A nanobody against a RidA family protein

The starting design is a 119-residue nanobody that sits across a loop and a neighbouring helix of its target, a RidA family protein.

Target sequence: MTKLAFGKSHVPLSPAVRAGDFVFVSGQVPTDAKGSVVAGGIEEQTRQVLDNIKSALALAGCDLADVVKTTVILADARDFGPFNKVYATYFPQDPPARTTLEARLMIDIKIEIEAIAFKPQ

Starting nanobody: QVQLVESGGGLVQAGGSLRLSCTASGRTVTLSAAAWFRQAPGKEREFLATVQWDDGRTYYMDSVKGRFTISRDKGKNTVYLQMDSLKPEDTAVYYCTAYGESYYNLFYWGQGTQVTVSS

Computed backbone of the complex, before any changes:
Amino acid sequence: MTKLAFGKSHVPLSPAVRAGDFVFVSGQVPTDAKGSVVAGGIEEQTRQVLDNIKSALALAGCDLADVVKTTVILADARDFGPFNKVYATYFPQDPPARTTLEARLMIDIKIEIEAIAFKPQ
Amino acid sequence: QVQLVESGGGLVQAGGSLRLSCTASGRTVTLSAAAWFRQAPGKEREFLATVQWDDGRTYYMDSVKGRFTISRDKGKNTVYLQMDSLKPEDTAVYYCTAYGESYYNLFYWGQGTQVTVSS
């Protein structure tokens, strides 16, 4: 099995890693192109995180339709409903398997999402 | 602030070639990867190819493999897309994107350059 890392970070992680037919995307946070956390609440931050997931998948030649698993970390479990509403628009058919949990995140944000994609070469 | 500027688009006959360039300018940032996308009218943006900045490893979508070549010049902060054997269906706006080395995810996008392939 060949392991291929895509992109590079200042901390010890790869933005995306392909291992065989699977692509693993590191947790994405709701930062914009300036590197700033986007303003607004959970809906705005969910959109930015899912857009960043899409960009990270593209580093390894995948898109959202290839995602088979997500892990969603919410800072506040009360955001589940509004989060879900936005999330559903990114996965309208056959959504991936999912874990959703509440936890204190490493920076002042409402949401972080990691993804696993399956795309045979 | 970093800006990506694409160039090299234009009108070309089917079977012809074009070379697109995308240069990162503005304050210095260390890039870690770059990619090319395209968007035809009425269609979603399509990933084409990516290149890793440090080692030059590349990955291509099947639709362009063998016809398009992505490369980069680290000294010029530039990524290229050599497009050969062009077909009318390659007509689209071509966008470059780049990933900056950061503590968090940091993606840059260019404004796009038009490529039109006539039959």

Numbering runs sequentially along each chain, with no antibody scheme. All three CDRs meet the target's loop from Gly7 to Val11, where binder Asp54 forms a salt bridge with Lys8. CDR3 continues to target Pro15, Gln28, Val29 and Ile107, and joins the framework and CDR2 in covering the helix from Asn52 to Ala60. All structures and binding effects here are computed estimates and would need confirming by experiment.

The first mutant is N105L. The binder's Asn105, in CDR3, lies against target Gln28 and Asn52 and hydrogen-bonds to Thr31 and the Val29 backbone. The prediction is essentially unchanged, so the starting design stays. Leucine gives up those bonds and touches target Gln28, Ser55 and Ala56, while binder Phe107 loses Ala56. The new packing may simply offset the losses.

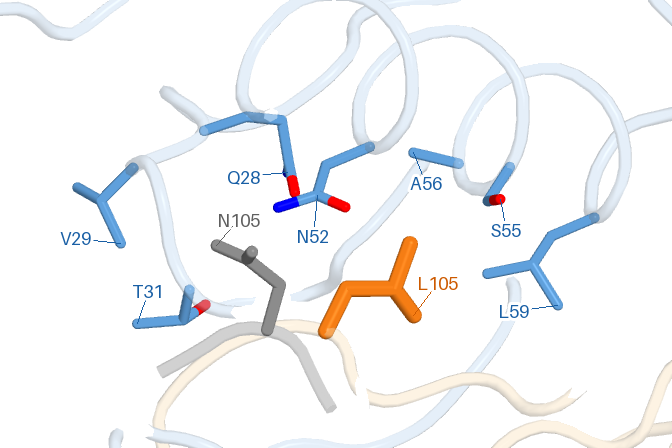
N105L near target Gln28, Thr31, Ser55 and Ala56, with the old side chain gray, the new one orange and the target blue. Throughout, dashed lines are the polar contacts of just the one model drawn; the text goes by what most predictions agree on, which may be fewer bonds.

Y103P+Y104F+N105P changes Asn105 together with Tyr103, which rests on target His10 and Val11, and Tyr104, which rests on Val29 and Ile107. This mutant comes out behind in the prediction and is dropped. It has no reliable pose; the prolines may distort CDR3, but the substitutions cannot be judged separately.

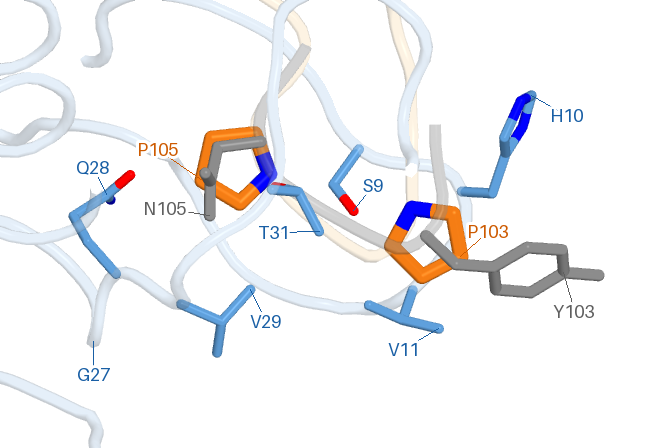
N105P and Y103P with target His10, Val11, Gln28 and Val29.

S102P alters a CDR3 serine whose backbone hydrogen-bonds to target Ser9 and His10. The mutant is expected to be a weaker binder and is set aside. Its placement is uncertain, but proline lacks an amide hydrogen and restricts the main chain, either of which could upset that pairing.

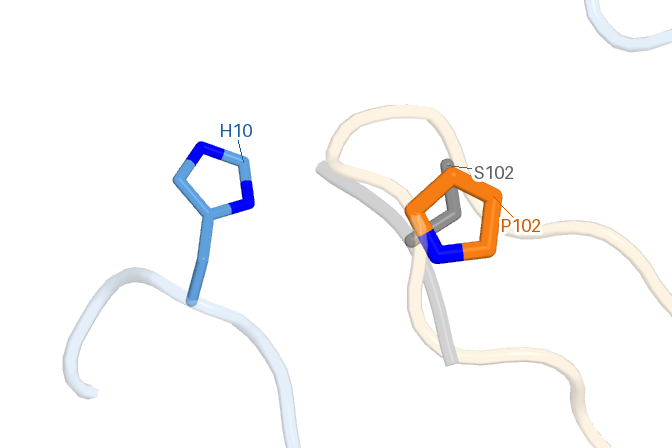
S102P beside target His10.

S32G removes a CDR1 side chain that sits against target Gly7 and Lys8 and bonds to the Lys8 backbone. The modelled interface deteriorates, and serine stays. No dependable pose emerges, so I can only suggest that the starting design relies on this hold on the loop.

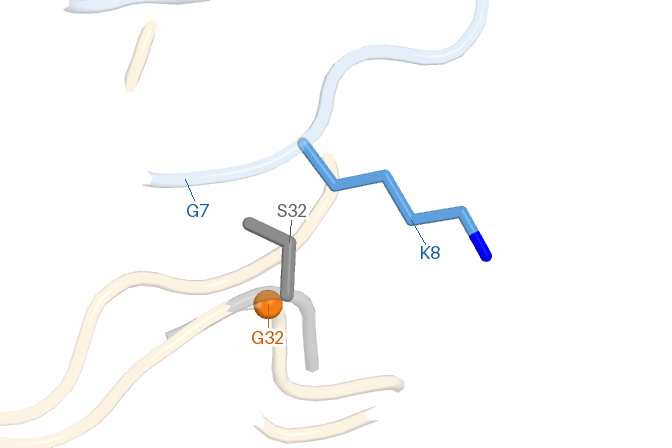
S32G beside target Gly7 and Lys8.

N105M replaces the asparagine that bonds to target Val29 and Thr31 with a flexible, nonpolar residue. It comes out level in the prediction and is not adopted. The pose is too uncertain to say what methionine touches.

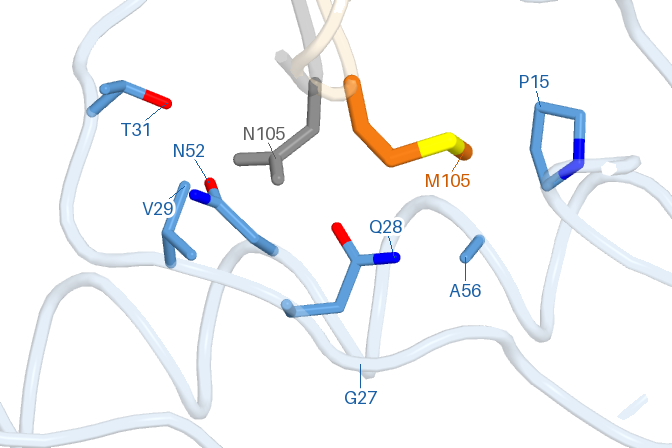
N105M among target Gln28, Val29, Thr31 and Asn52.

R57Y changes the CDR2 arginine that hydrogen-bonds to the backbone of target Ala5. This is expected to be a weaker binder than the starting design, and arginine is retained. Tyrosine may be unable to reach the strand in the same way, though there is no trustworthy pose to check.

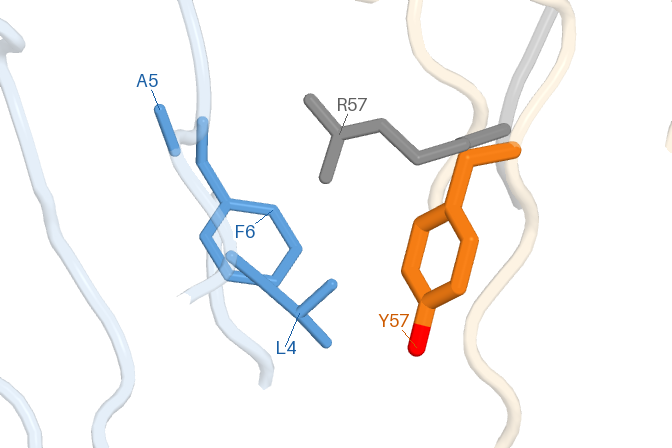
R57Y alongside target Leu4, Ala5 and Phe6.

Y104E puts a carboxylate where the binder's tyrosine lies on target Val29 and Ile107. The mutant falls behind in the prediction and is discarded. Its contacts cannot be assigned with confidence, but a charge would plausibly be costly against these hydrocarbon side chains.

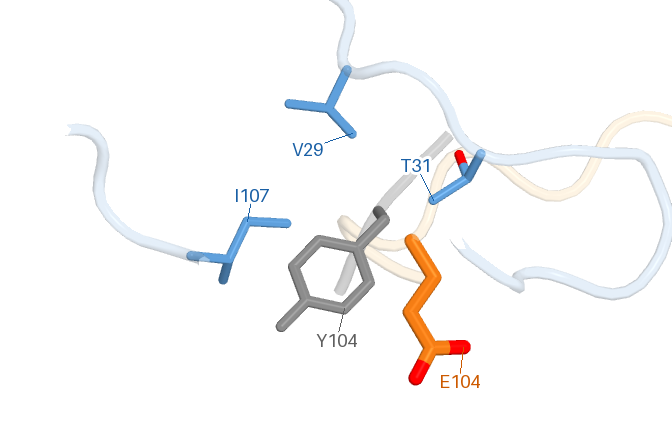
Y104E laid onto the earlier design's pose, with target Val29, Thr31 and Ile107.

Y99Q replaces a tyrosine near the start of CDR3 that contacts target Pro15 and Leu59. The modelled interface improves greatly, and this becomes the best design so far. Glutamine keeps both contacts and adds a hydrogen bond to the target's Lys8 backbone, so its slimmer, polar side chain probably fits better between loop and helix. Elsewhere, binder Thr50 bonds to the Leu59 backbone, binder Gln1 reaches Lys34, and binder Gln52 shifts its packing from Phe6 to Gly7. The Asp54 salt bridge is lost, as is the contact of binder Phe47 with Ala58.

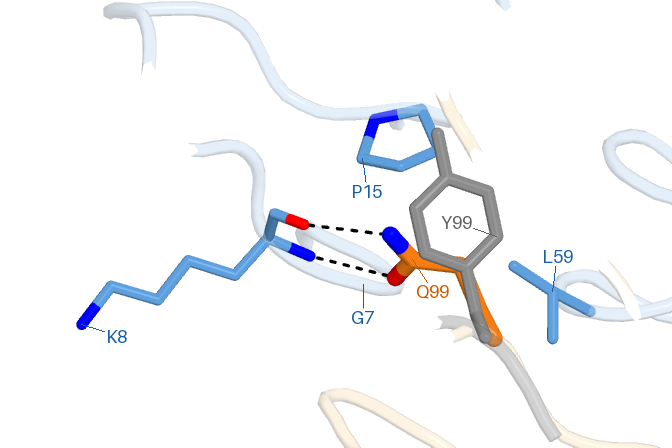
Y99Q with target Gly7, Lys8, Pro15 and Leu59.

On that background, S32G+Y103P+N105P changes the serine on target Gly7 and Lys8, the tyrosine on His10 and Val11, and the asparagine, which now rests on Pro15. The prediction hardly moves, and the set is not kept. Gly32 and Pro103 only graze the loop, Pro105 holds on to target Pro15, and the Asp54 salt bridge returns. All three substitutions appeared in earlier losing mutants, so Gln99 may make the interface more forgiving.

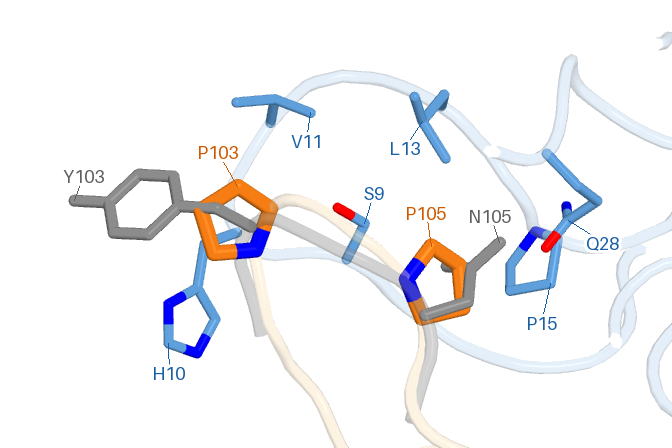
N105P and Y103P near target Ser9, His10, Val11 and Pro15.

Y104F takes the hydroxyl off a ring that now touches target Val29, Thr31 and Ile107. Predicted binding is about the same, and tyrosine stays. Phenylalanine meets the same residues, which suggests that the ring does the work here and fits the earlier setback with glutamate.

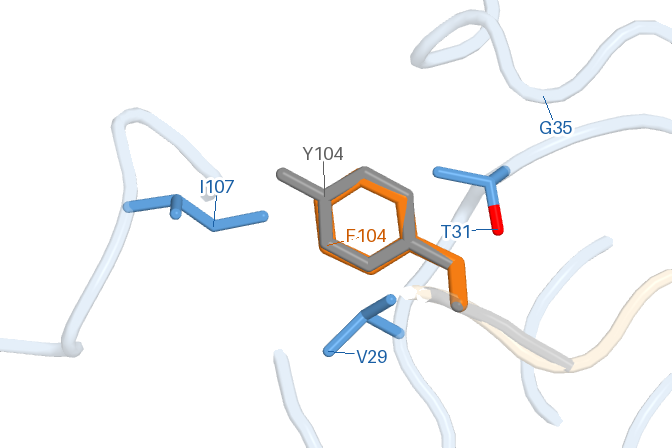
Y104F against target Val29, Thr31 and Ile107.

V29F+Q99Y+S102G alters the binder's own Val29, which has no stable target contact, along with Gln99, bonded to target Lys8, and Ser102, paired with Ser9 and His10. It comes out far behind in the prediction and is rejected. Phe29 finds no lasting partner and Gly102 preserves the backbone pairing, but Tyr99 loses the Lys8 bond. The bond from binder Thr50 to Leu59 also goes, although the salt bridge reappears. Given the result of Y99Q alone, its reversal is the likeliest cause, though the other substitutions may contribute.

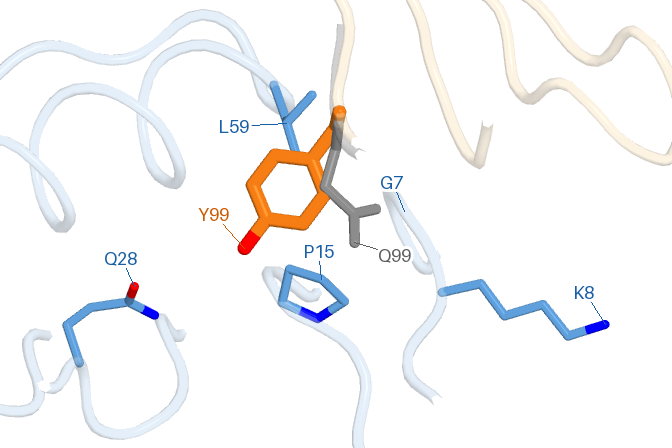
Q99Y with target Gly7, Lys8, Pro15 and Leu59.

S32G+Q52N+S102G changes both serines that meet the target's loop and shortens CDR2 Gln52, which touches target Gly7 and bonds to its backbone. The mutant is expected to be a stronger binder, and all three substitutions are carried forward. The binder's new Asn52 bonds to the backbones of both Ala5 and Gly7, Gly102 keeps its pairing, Gly32 only brushes the loop, and Asp54 regains its salt bridge. The shorter amide may match the target's main chain better, but no mutant isolates that effect.

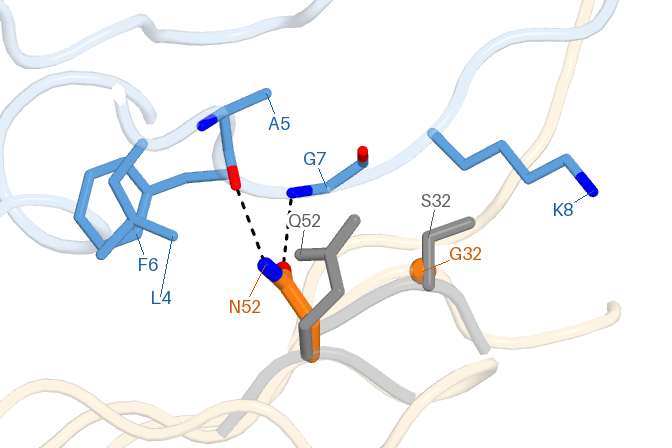
Q52N and S32G along target Ala5, Phe6, Gly7 and Lys8.

G102L adds a bulky side chain to the glycine paired with target Ser9 and His10. The modelled interface deteriorates, so glycine remains. The backbone bonds survive and binder Glu101 even gains contact with Ser9, leaving the loss unexplained by contacts. Taken with the proline result, it suggests that this part of CDR3 prefers a small, adaptable residue.

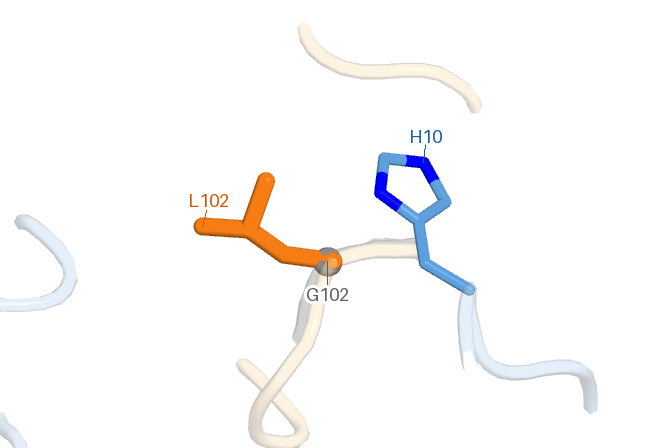
G102L beside target His10.

W53F trims a CDR2 tryptophan that has no persistent contact with the target. It comes out ahead in the prediction and becomes the best design so far. Phenylalanine makes no steady contact either, so the gain has no visible cause at the interface. An indirect effect on the neighbouring binder residues Asn52 and Asp54 is possible.

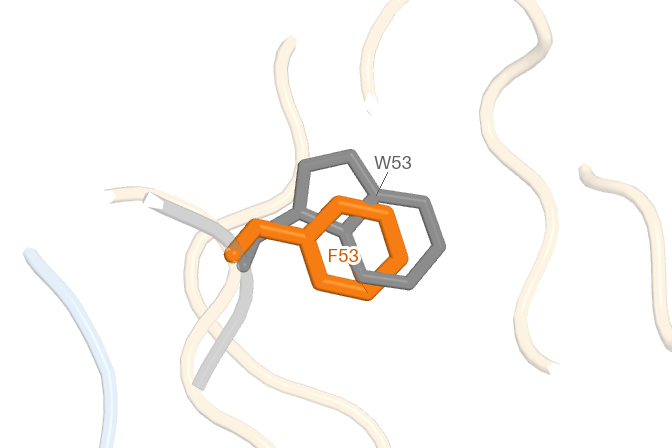
W53F, with no target residue close enough to be drawn.

R27E reverses the charge of a CDR1 arginine that skims target Ala33 and Lys34. Expected binding is much the same, and the substitution is left out. Glutamate might in principle attract the lysine, but it forms no stable contact, probably because it is too peripheral.

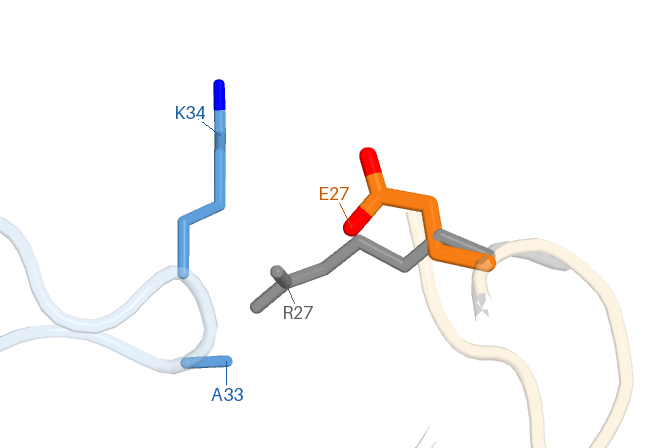
R27E with target Ala33 and Lys34.

E101Q+N105I+Y108G changes CDR3 residues that lie against target Lys8, Pro15 and Ala33, respectively. The mutant is expected to be a weaker binder and is dropped. Gln101 stays on Lys8, Ile105 moves to Ala33, and Gly108 loses touch with the target. Despite new contacts to target Ser55 and Gln121, binder Gly102 loses its backbone bond with His10, Tyr104 leaves Ile107, and Gln1 leaves Lys34. This looks like a shift of CDR3 that cannot be pinned on one substitution.

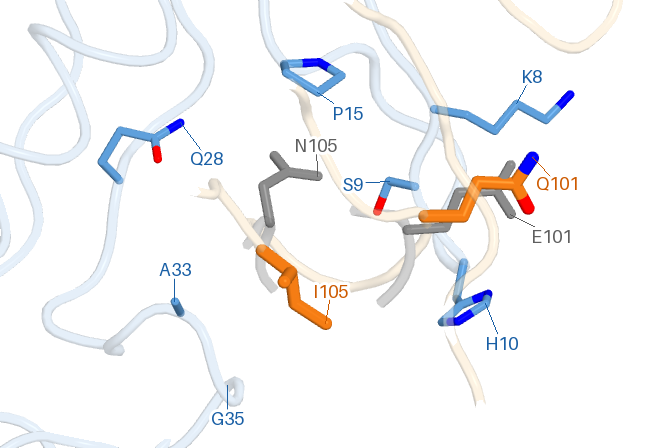
N105I and E101Q near target Lys8, His10, Pro15 and Ala33.

N105G removes the side chain resting on target Pro15. It finishes level in the prediction, and asparagine is kept. Glycine makes only glancing contact with target Gln28 and Thr31, and binder Gln1 loses Lys34, suggesting that neither original contact contributes much.

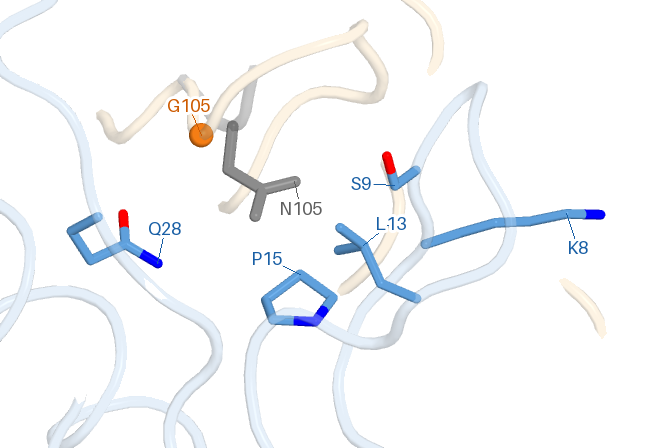
N105G near target Leu13, Pro15 and Gln28.

Y103L exchanges the ring lying on target Val11 for a smaller aliphatic group. The modelled interface is about as good as before, and the best design so far stands. Leucine only skirts target Ser9, His10 and Val11, so close aromatic packing seems dispensable here.

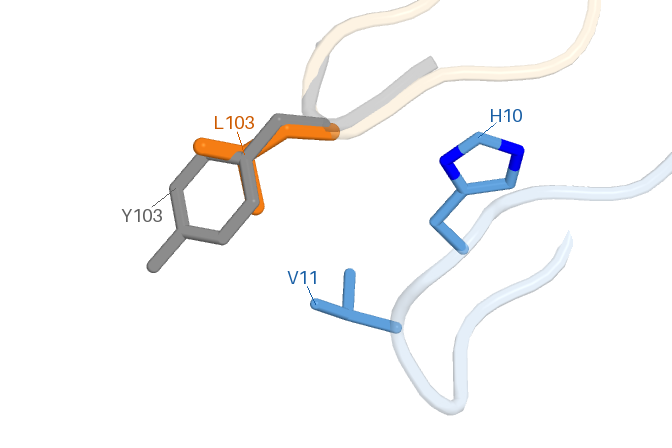
Y103L beside target His10 and Val11.

The best design overall carries S32G+Q52N+W53F+Y99Q+S102G. Its interface is predicted with confidence, and it is expected to be a much stronger binder than the starting nanobody.

Final sequence: QVQLVESGGGLVQAGGSLRLSCTASGRTVTLGAAAWFRQAPGKEREFLATVNFDDGRTYYMDSVKGRFTISRDKGKNTVYLQMDSLKPEDTAVYYCTAQGEGYYNLFYWGQGTQVTVSS

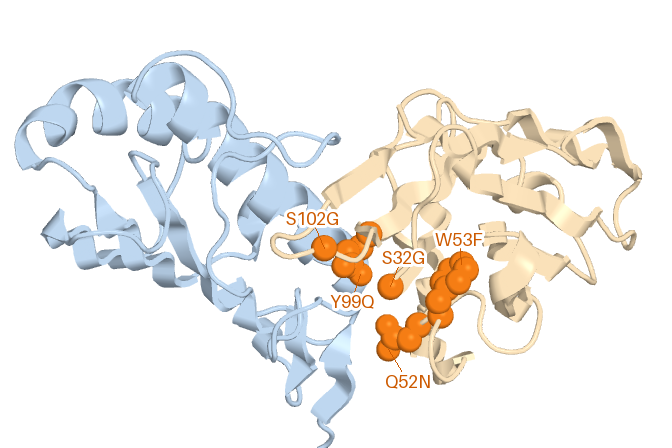
The whole final complex, with the target pale blue, the binder pale orange and the side chains that differ from the start as orange spheres.

What the predictions favor against this target is a binder that hydrogen-bonds to its exposed main chain from Ala5 to His10. The clearest preference is glutamine over tyrosine at binder position 99, reaching the Lys8 backbone while touching Pro15 and Leu59. Position 102 pairs through its own backbone and does best with a small residue, glycine or serine. Asparagine at 52 extends the bonding to Ala5 and Gly7, though its support comes only in combination with Gly32 and Gly102. Phenylalanine is preferred to tryptophan at 53, apparently for indirect reasons.

Around these bonds, the predictions favor an aromatic ring at binder position 104 over target Val29 and Ile107. Binder Phe37, Thr50, Phe107 and Trp109 cover the helix in the final model, and Tyr59 bonds to target Arg18 and Gln121, but none of these was varied. Binder positions 27, 103 and especially 105 tolerate the single substitutions tried, and the salt bridge to Lys8 is a poor guide, appearing in winners and losers alike. The models argue against proline or leucine at 102, glutamate at 104 and tyrosine at 57. Glycine at 32 needs judging in context: it loses ground alone in the starting design, yet forms part of the best predicted binder.